The target is a bacterial N-carbamoyl-L-amino acid amidohydrolase.

Target sequence: MSKNQKNPYTENDNRLADVIAAIQVMGTYKFYKLDFSGWADRIEGKEDLGNYWKAIFEQHPEFFRLDSKQERASLVWRRNYQKLYDVDEETKISREAYKGLTDDQKKRISRTPLTNSDISTLINTAINLHGGELDHKKDSRWWISGAIGLAGVILGAAIKAYAA

Starting minibinder: DDEDELFKKFLDFLLDALEEESEFYIEEFEKSGSPNAFRMIEFFSDLTEMIEDMLEDNGSDDSFEEFFEELIDLFKEYFQ

Structure prediction before any mutation:
Amino acid sequence: MSKNQKNPYTENDNRLADVIAAIQVMGTYKFYKLDFSGWADRIEGKEDLGNYWKAIFEQHPEFFRLDSKQERASLVWRRNYQKLYDVDEETKISREAYKGLTDDQKKRISRTPLTNSDISTLINTAINLHGGELDHKKDSRWWISGAIGLAGVILGAAIKAYAA
Amino acid sequence: DDEDELFKKFLDFLLDALEEESEFYIEEFEKSGSPNAFRMIEFFSDLTEMIEDMLEDNGSDDSFEEFFEELIDLFKEYFQ
């Protein structure tokens, strides 16, 4: 998070409400990633407000990510679910099944919608950030446990790939 | 060709393992509100997308070396 950025939640009277609305819509809509006009339409029915929503997504990287081309946005927590959700069948498919799909069929594969628990947690997080109540402490060694876990995950995947 | 197949199998298994690991940190954040857990969730989110992009857009130069270079860059972004 940026140390020099003022709190956008307190500088904009509607910001908390907008972030909460985006969390709910972007977490539960069948497609996890849309362009900014698409999200503006889904969130409030005003597709001409794409630039308004783009600014919100850019100012709240704790919840939102833009793609590499800066054309589409998604909810960060939803990307932790693999892109294996068939929007038409409303079910998760295997990666083997996904690999067998055509490019057009792959356009209909999204990420599993967030659970009610996930959504509530994100909303509570946004409320806490608005109130300035989240702990911003940064332990200089906090990454060591994460790095060890990551190394274990990588090693395990390498072993499975070699054995298979 | 065999190295490409091994690399893609590696990325496949890594995606499964990352999803499980991110669920662990989500649970930790729900219990404790830990800022460290929240940052790990965000890191895994970006890493998952990076890996999926490599699997979809793997034309010519995707390799273990490129993966680890990008992984290190992403790690530095979150931990520096």
């Amino acid at each position: 998070m940026s140390k020099n950025q003022k709190n956008p939640y307190t500088e904009n009277d509607n910001r908390l409400a907008d972030v909460i609305a985006a969390i709910q819509v972007m977490g539960t809509y069948k497609f996890y990633k849309l362009d900014f006009s698409g999200w503006a339409d889904r969130i409030e029915g005003k597709e001409d407000l794409g630039n308004y929503w783009k600014a919100i997504f850019e100012q709240h990287p704790e919840f939102f990510r833009l793609d590499s081309k800066q054309e589409r946005a998604s909810l960060v927590w939803r990307r932790n679910y693999q892109k294996l959700y068939d929007v038409d069948e409303e079910t998760k498919i295997s990666r083997e099944a996904y690999k067998g799909l055509t490019d057009d069929q792959k356009k209909r594969i999204s990420r599993t919608p967030l659970t009610n628990s996930d959504i509530s947690t994100l909303i509570n997080t946004a409320i806490n950030l608005h109130g300035g109540e989240l702990d911003h402490k940064k332990d200089s060694r906090w990454w060591i446990s994460g790095a060890i876990g990551l190394a274990g995950v990588i090693l395990g995947a390498a072993i499975k790939a070699y054995a298979a | 060709d065999d190295e490409d197949e091994l690399f893609k199998k590696f990325l496949d298994f890594l995606l499964d393992a990352l999803e499980e690991e991110s669920e662990f940190y989500i649970e930790e954040f729900e219990k404790s509100g830990s800022p460290n857990a929240f940052r790990m969730i965000e890191f895994f989110s970006d890493l998952t997308e990076m890996i999926e992009d490599m699997l979809e857009d793997n034309g010519s130069d995707d390799s273990f070396e490129e993966f680890f270079e990008e992984l290190i860059d992403l790690f530095k972004e979150y931990f520096q």

Every structure here is computed, and every statement about binding comes from a predicted assessment of the interface rather than a measurement.

## Design 1: E19→L and E42→P

In binder helix 1, E19 rests on target Y81, hydrogen-bonds to Q82 and pairs with K92. Binder E42, in helix 2, lies against target V76. Predicted binding is reduced. L19 touches target N80 and Q82 but cannot make the polar links. P42 still meets V76, though proline may strain the helix.

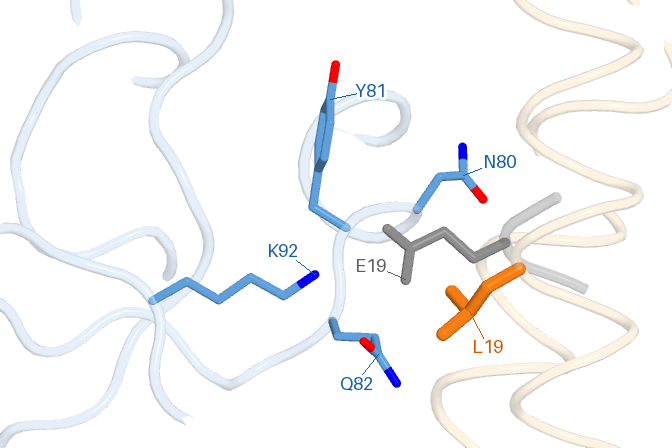
E19→L beside target Y81, Q82 and K92, with the old side chain gray, the new one orange and target residues blue. Throughout, dashed lines are the polar contacts of just the one model drawn; only those that persist from model to model count as bonds in the text.

## Design 2: F29→M and R39→F

Binder F29 (helix 1) leans on target W77 and T121, while binder R39 (helix 2) sits on target W142, near the like charge of K138. Predicted binding is essentially unchanged, and the parent sequence stays. Both replacements keep the packing, suggesting that a sizeable nonpolar side chain serves at either position.

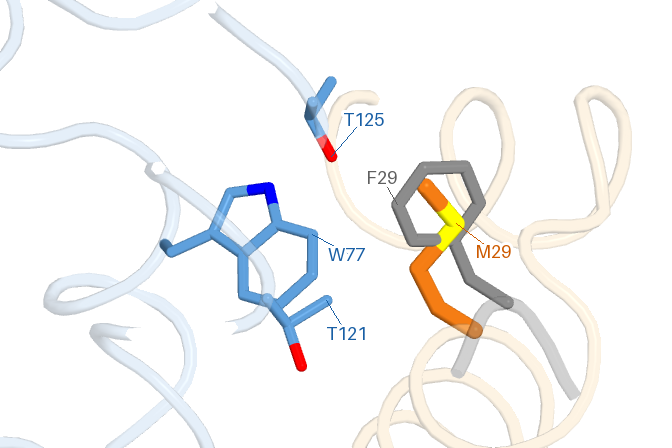
F29→M with target W77, T121 and T125.

## Design 3: E30→F and P35→M

Binder E30 (helix 1) hydrogen-bonds to target S117 and touches T121, close to the acidic D118. Binder P35 (helix 2) only grazes target D135. This design scores below its parent. F30 keeps T121 and M35 reaches target L134, but that packing may not repay the hydrogen bonds lost at S117 and, farther away, at target Q82 and R79.

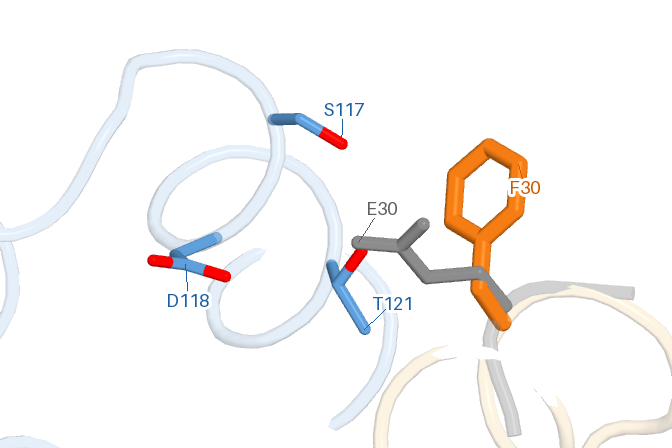
E30→F with target S117, D118 and T121.

## Design 4: D46→K and T48→R

In helix 2, binder D46 forms salt bridges with target R65 and R79, and binder T48 brushes target R79 and R111. The predicted effect is strongly negative. The model cannot place this binder reliably, so its contacts are unknown. Positive charges facing a cluster of arginines are a likely cause.

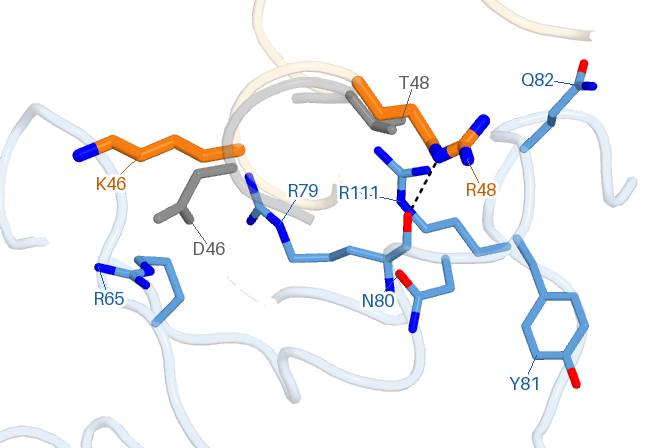
D46→K and T48→R near target R65, R79 and R111.

## Design 5: L15→M and D16→A

Binder L15 and D16, in helix 1, both engage target Q82 and R95, the leucine by packing and the aspartate through a hydrogen bond and a salt bridge. The design is predicted to bind more weakly. M15 and A16 hardly reach the target, and several distant salt bridges rearrange or disappear. The loosened hold on Q82 and R95 probably contributes.

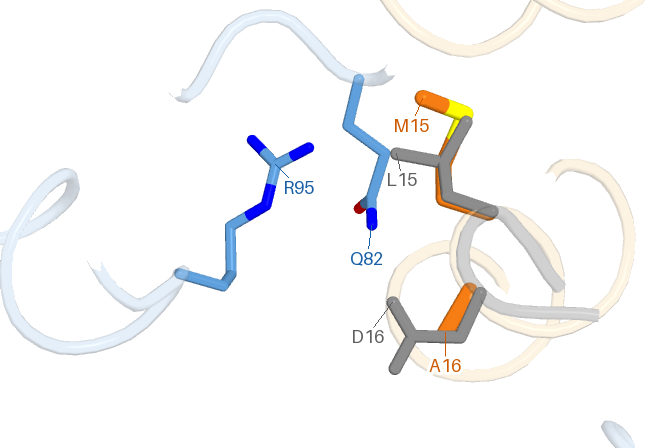
L15→M and D16→A with target Q82 and R95.

## Design 6: N36→H and E42→M

In helix 2, binder N36 lies on target W142 and binder E42 on target V76. Predicted binding is improved, and this becomes the parent sequence. H36 stays on W142, while M42 spans target V76 and E62. In helix 3, binder F67 and L71 now meet target I154, with L71 also on L150. Removing an acid near E62 and extending the nonpolar contact may both help, though neither substitution is tested alone.

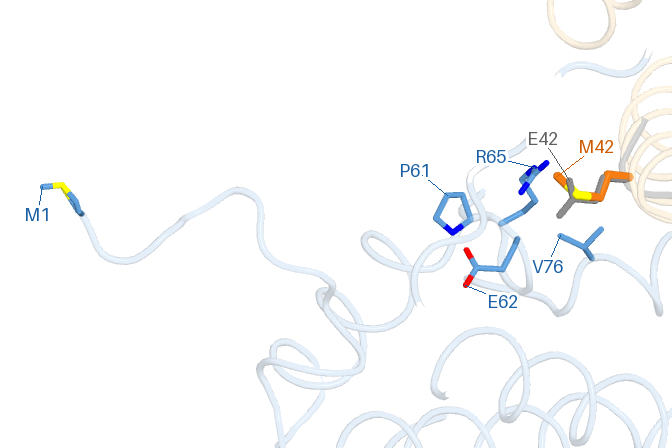
E42→M with target E62, R65 and V76.

## Design 7: L6→F and F79→Y

Binder L6 (helix 1) touches target A161, and binder F79 (helix 3) touches target W143. The predicted effect is neutral, so neither is kept. F6 adds target Y162, whereas Y79 loses steady contact and binder L71 leaves target I154. The gain and losses may cancel.

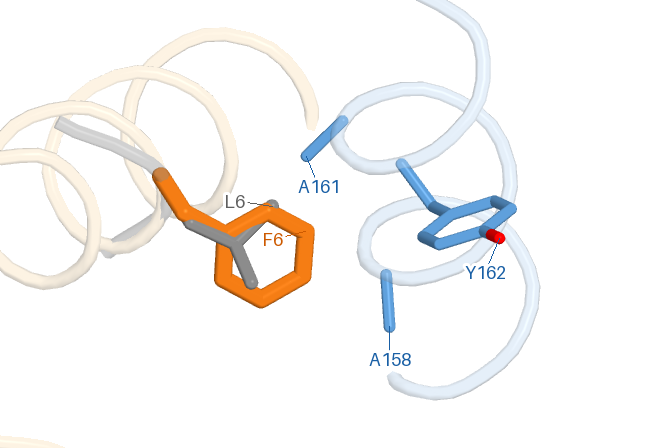
L6→F with target A158, A161 and Y162.

## Design 8: S45→A and L71→A

Binder S45 (helix 2) hydrogen-bonds to target R79 and the backbone of V76. Binder L71 (helix 3) covers target L150 and I154. The pair scores below the parent. A45 still touches V76 and R79 but has no hydroxyl to offer, and A71 falls short of the target. Either loss could account for the result.

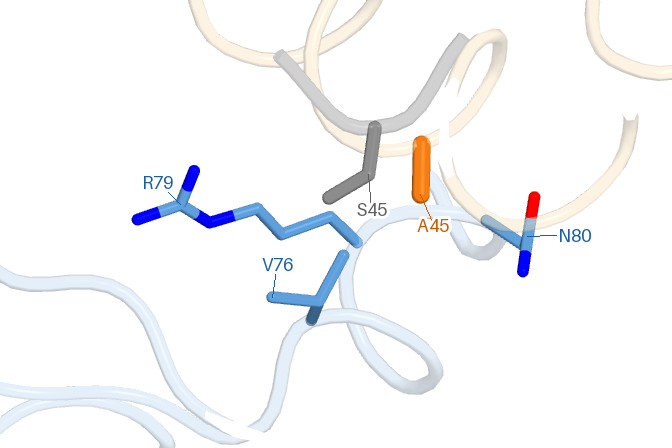
S45→A with target V76, R79 and N80.

## Design 9: F29→T and H36→Q

Binder F29 sits against target W77 and T121, and binder H36 against target W142. The predicted effect is negative. T29 and Q36 keep the same partners, so those contacts do not explain the drop. Since methionine was tolerated at 29, threonine may be too small or too polar.

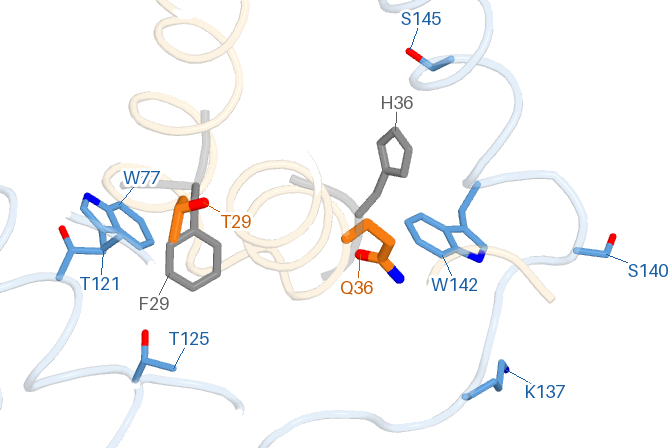
F29→T and H36→Q with target W77, T121 and W142.

## Design 10: F13→A and F38→L

Binder F13 (helix 1) spreads over target A157, K160, A161 and A164, and binder F38 (helix 2) over target E62, W77 and T125. Weaker binding is predicted. A13 retains only A157 and K160, and L38 just skims W77. The smaller side chains probably leave surface uncovered that the rings had buried.

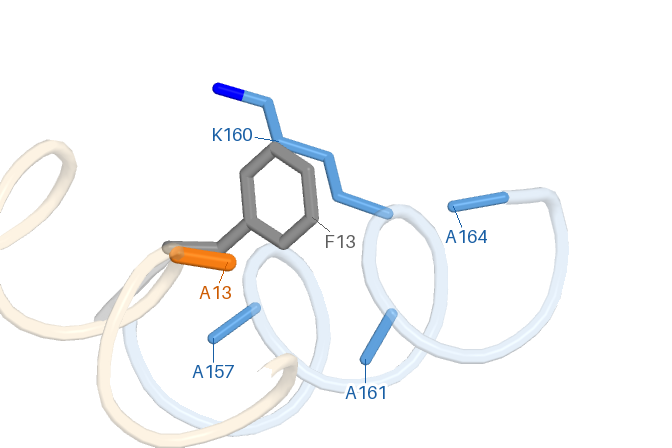
F13→A with target A157, K160, A161 and A164.

## Design 11: D16→Q and F29→Q

In this parent, binder D16 hydrogen-bonds to target Q82, and binder F29 contacts target W77 and T121. Predicted binding is greatly reduced. Q16 preserves the hydrogen bond, but Q29 loses T121, and binder F67 and L71 slip off target I154. A polar residue probably suits position 29 poorly, although removing the charge near target R95 may also matter.

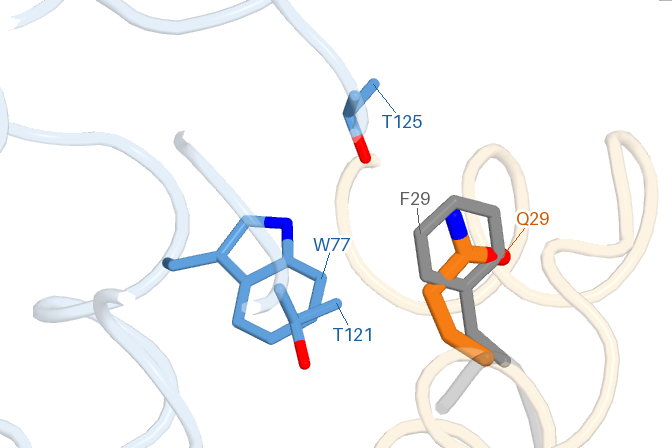
F29→Q with target W77, T121 and T125.

## Design 12: L18→F and F38→K

Binder L18 (helix 1) rests on target V153, and binder F38 on target E62, W77 and T125. The design scores far below its parent, with no dependable binding geometry to inspect. A ring may crowd position 18, and lysine is probably a poor replacement for an aromatic face against W77.

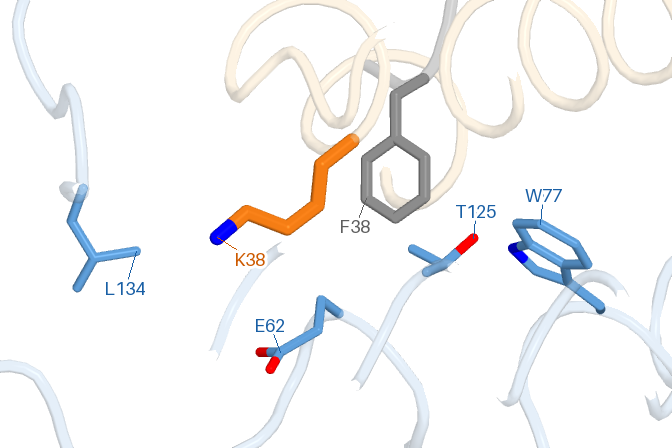
F38→K with target E62, W77, T125 and L134.

## Design 13: I26→K and G33→Q

Binder I26 (helix 1) lies against target W77, while binder G33, in the following loop, has no consistent partner. The design is predicted to bind more tightly, and both substitutions enter the parent sequence. K26 runs along target W77 and N80, hydrogen-bonds to the W77 backbone and pairs with D118. Binder E23 gains a hydrogen bond to target Y81, and Q33 lightly touches target T125, N128 and L134. Lysine's nonpolar stem and charged tip seem well matched to this spot, but its contribution is not isolated.

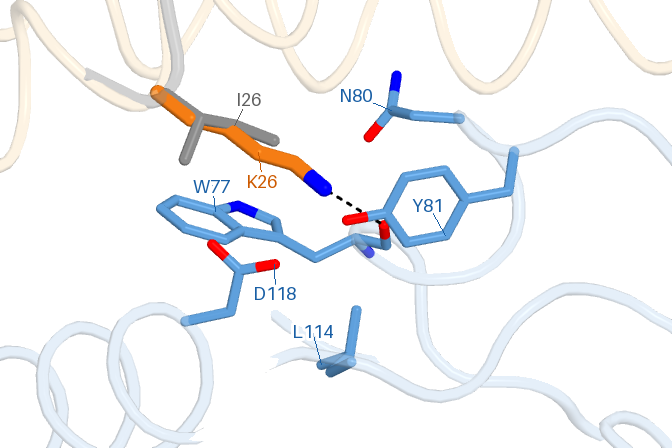
I26→K with target W77, N80 and D118.

## Design 14: D12→V and E30→K

In helix 1, binder D12 forms salt bridges with target R95 and K99, and binder E30 hydrogen-bonds to target S117. Predicted binding is about the same, and the parent stands. V12 merely touches R95. K30 keeps S117 and pairs with target D118, but binder K26 loses that pairing, so the lysines may be competing for one acid.

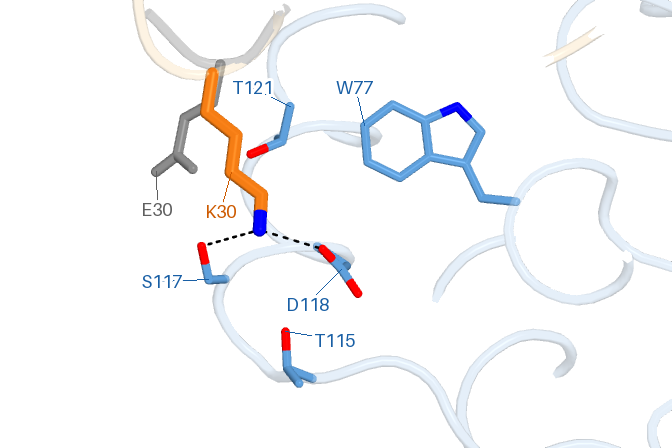
E30→K with target S117, D118 and T121.

## Design 15: L6→A and F38→N

Binder L6 meets target A161, and binder F38 meets target E62 and W77. The predicted effect is negative. A6 and N38 make only glancing contacts, with N38 leaving W77 altogether. Lost nonpolar coverage is a plausible reason, and the link from binder K26 to target D118 also goes.

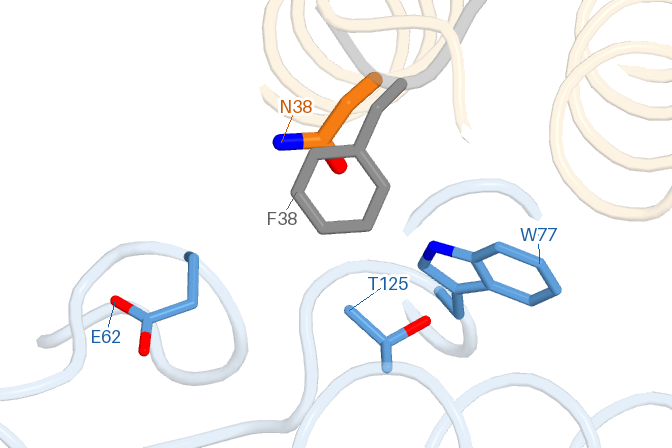
F38→N with target E62, W77 and T125.

## Design 16: F38→L and I41→V

Binder F38 and I41 both press on target W77 from helix 2. F38 also touches target E62, and I41 makes a backbone hydrogen bond with target N80. Predicted binding is reduced. V41 keeps its contacts, whereas L38 scarcely reaches E62 or W77. Every design that replaces F38 fares worse, which points to a need for the ring, although each carries a second substitution.

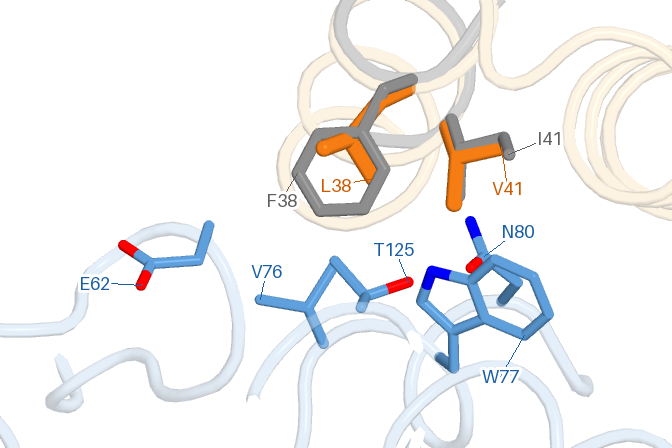
F38→L and I41→V with target E62, W77 and N80.

## Design 17: L18→E and E52→R

Binder L18 contacts target V153. Binder E52 (helix 2) pairs with target R111 and hydrogen-bonds to the backbone of K83. Much weaker binding is predicted. E18 largely withdraws from V153, and R52 sits near the positive charges of target K33 and R111. Lost packing and new repulsion probably add up.

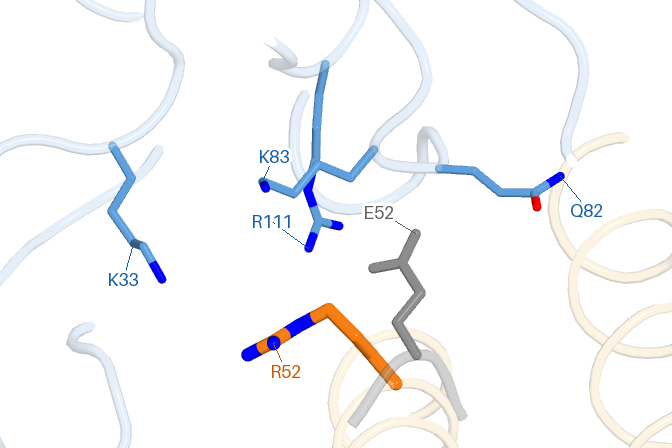
E52→R with target K33, K83 and R111.

## Design 18: F13→Y and D46→Y

Binder F13 covers target A157, K160, A161 and A164, while binder D46 pairs with target R65 and R79. The result scores far below the parent. Y13 keeps the same partners, but Y46 only leans on R65, and nearby hydrogen bonds from binder S45 and Y78 vanish. Together with design 4, this suggests that position 46 needs its acid, though a cost from the Y13 hydroxyl cannot be excluded.

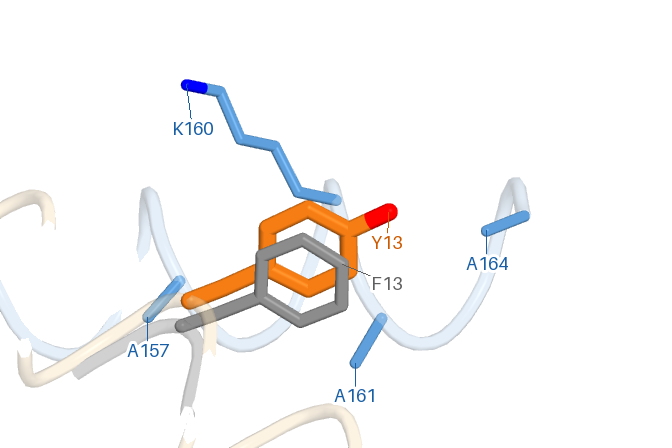
F13→Y with target A157, K160, A161 and A164.

## What the predictions favor

The best overall is design 13, carrying I26→K, G33→Q, N36→H and E42→M. It scores far above the starting sequence, with a confidently modelled interface.

Final sequence: DDEDELFKKFLDFLLDALEEESEFYKEEFEKSQSPHAFRMIMFFSDLTEMIEDMLEDNGSDDSFEEFFEELIDLFKEYFQ

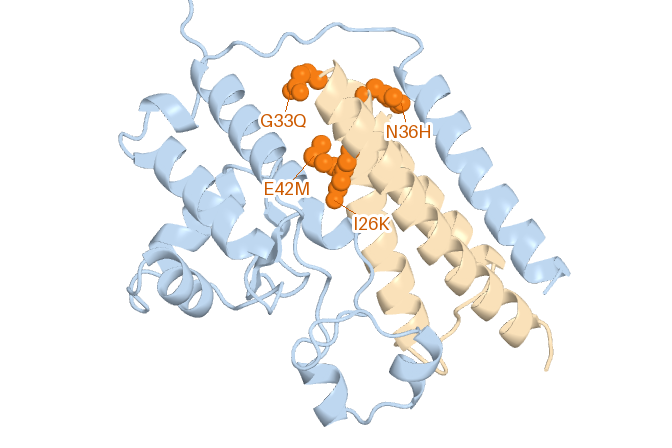
The whole final complex, with the target pale blue, the binder pale orange and side chains that differ from the start as orange spheres.

Because substitutions come in pairs, preferences at single positions are inferences. The predictions favor nonpolar cover along the target helix from G146 to A161, supplied by binder F13, L18 and L71 alongside the untested F10, L14 and F43. Around target W77, they favor phenylalanine at binder 38, phenylalanine or methionine at 29, and lysine at 26 reaching toward target D118. Methionine at binder 42 appears to suit target V76 and E62.

The target's basic residues call for acids, with binder D46 facing R65 and R79, E52 facing R111, and D16 and E19 facing R95 and K92 on either side of Q82. A hydroxyl at binder 45 offers a hydrogen bond to the backbone of target V76. The predictions argue against positive charge opposite the target's arginine cluster, proline within helix 2, and small or polar replacements at binder 13, 18, 29 and 38.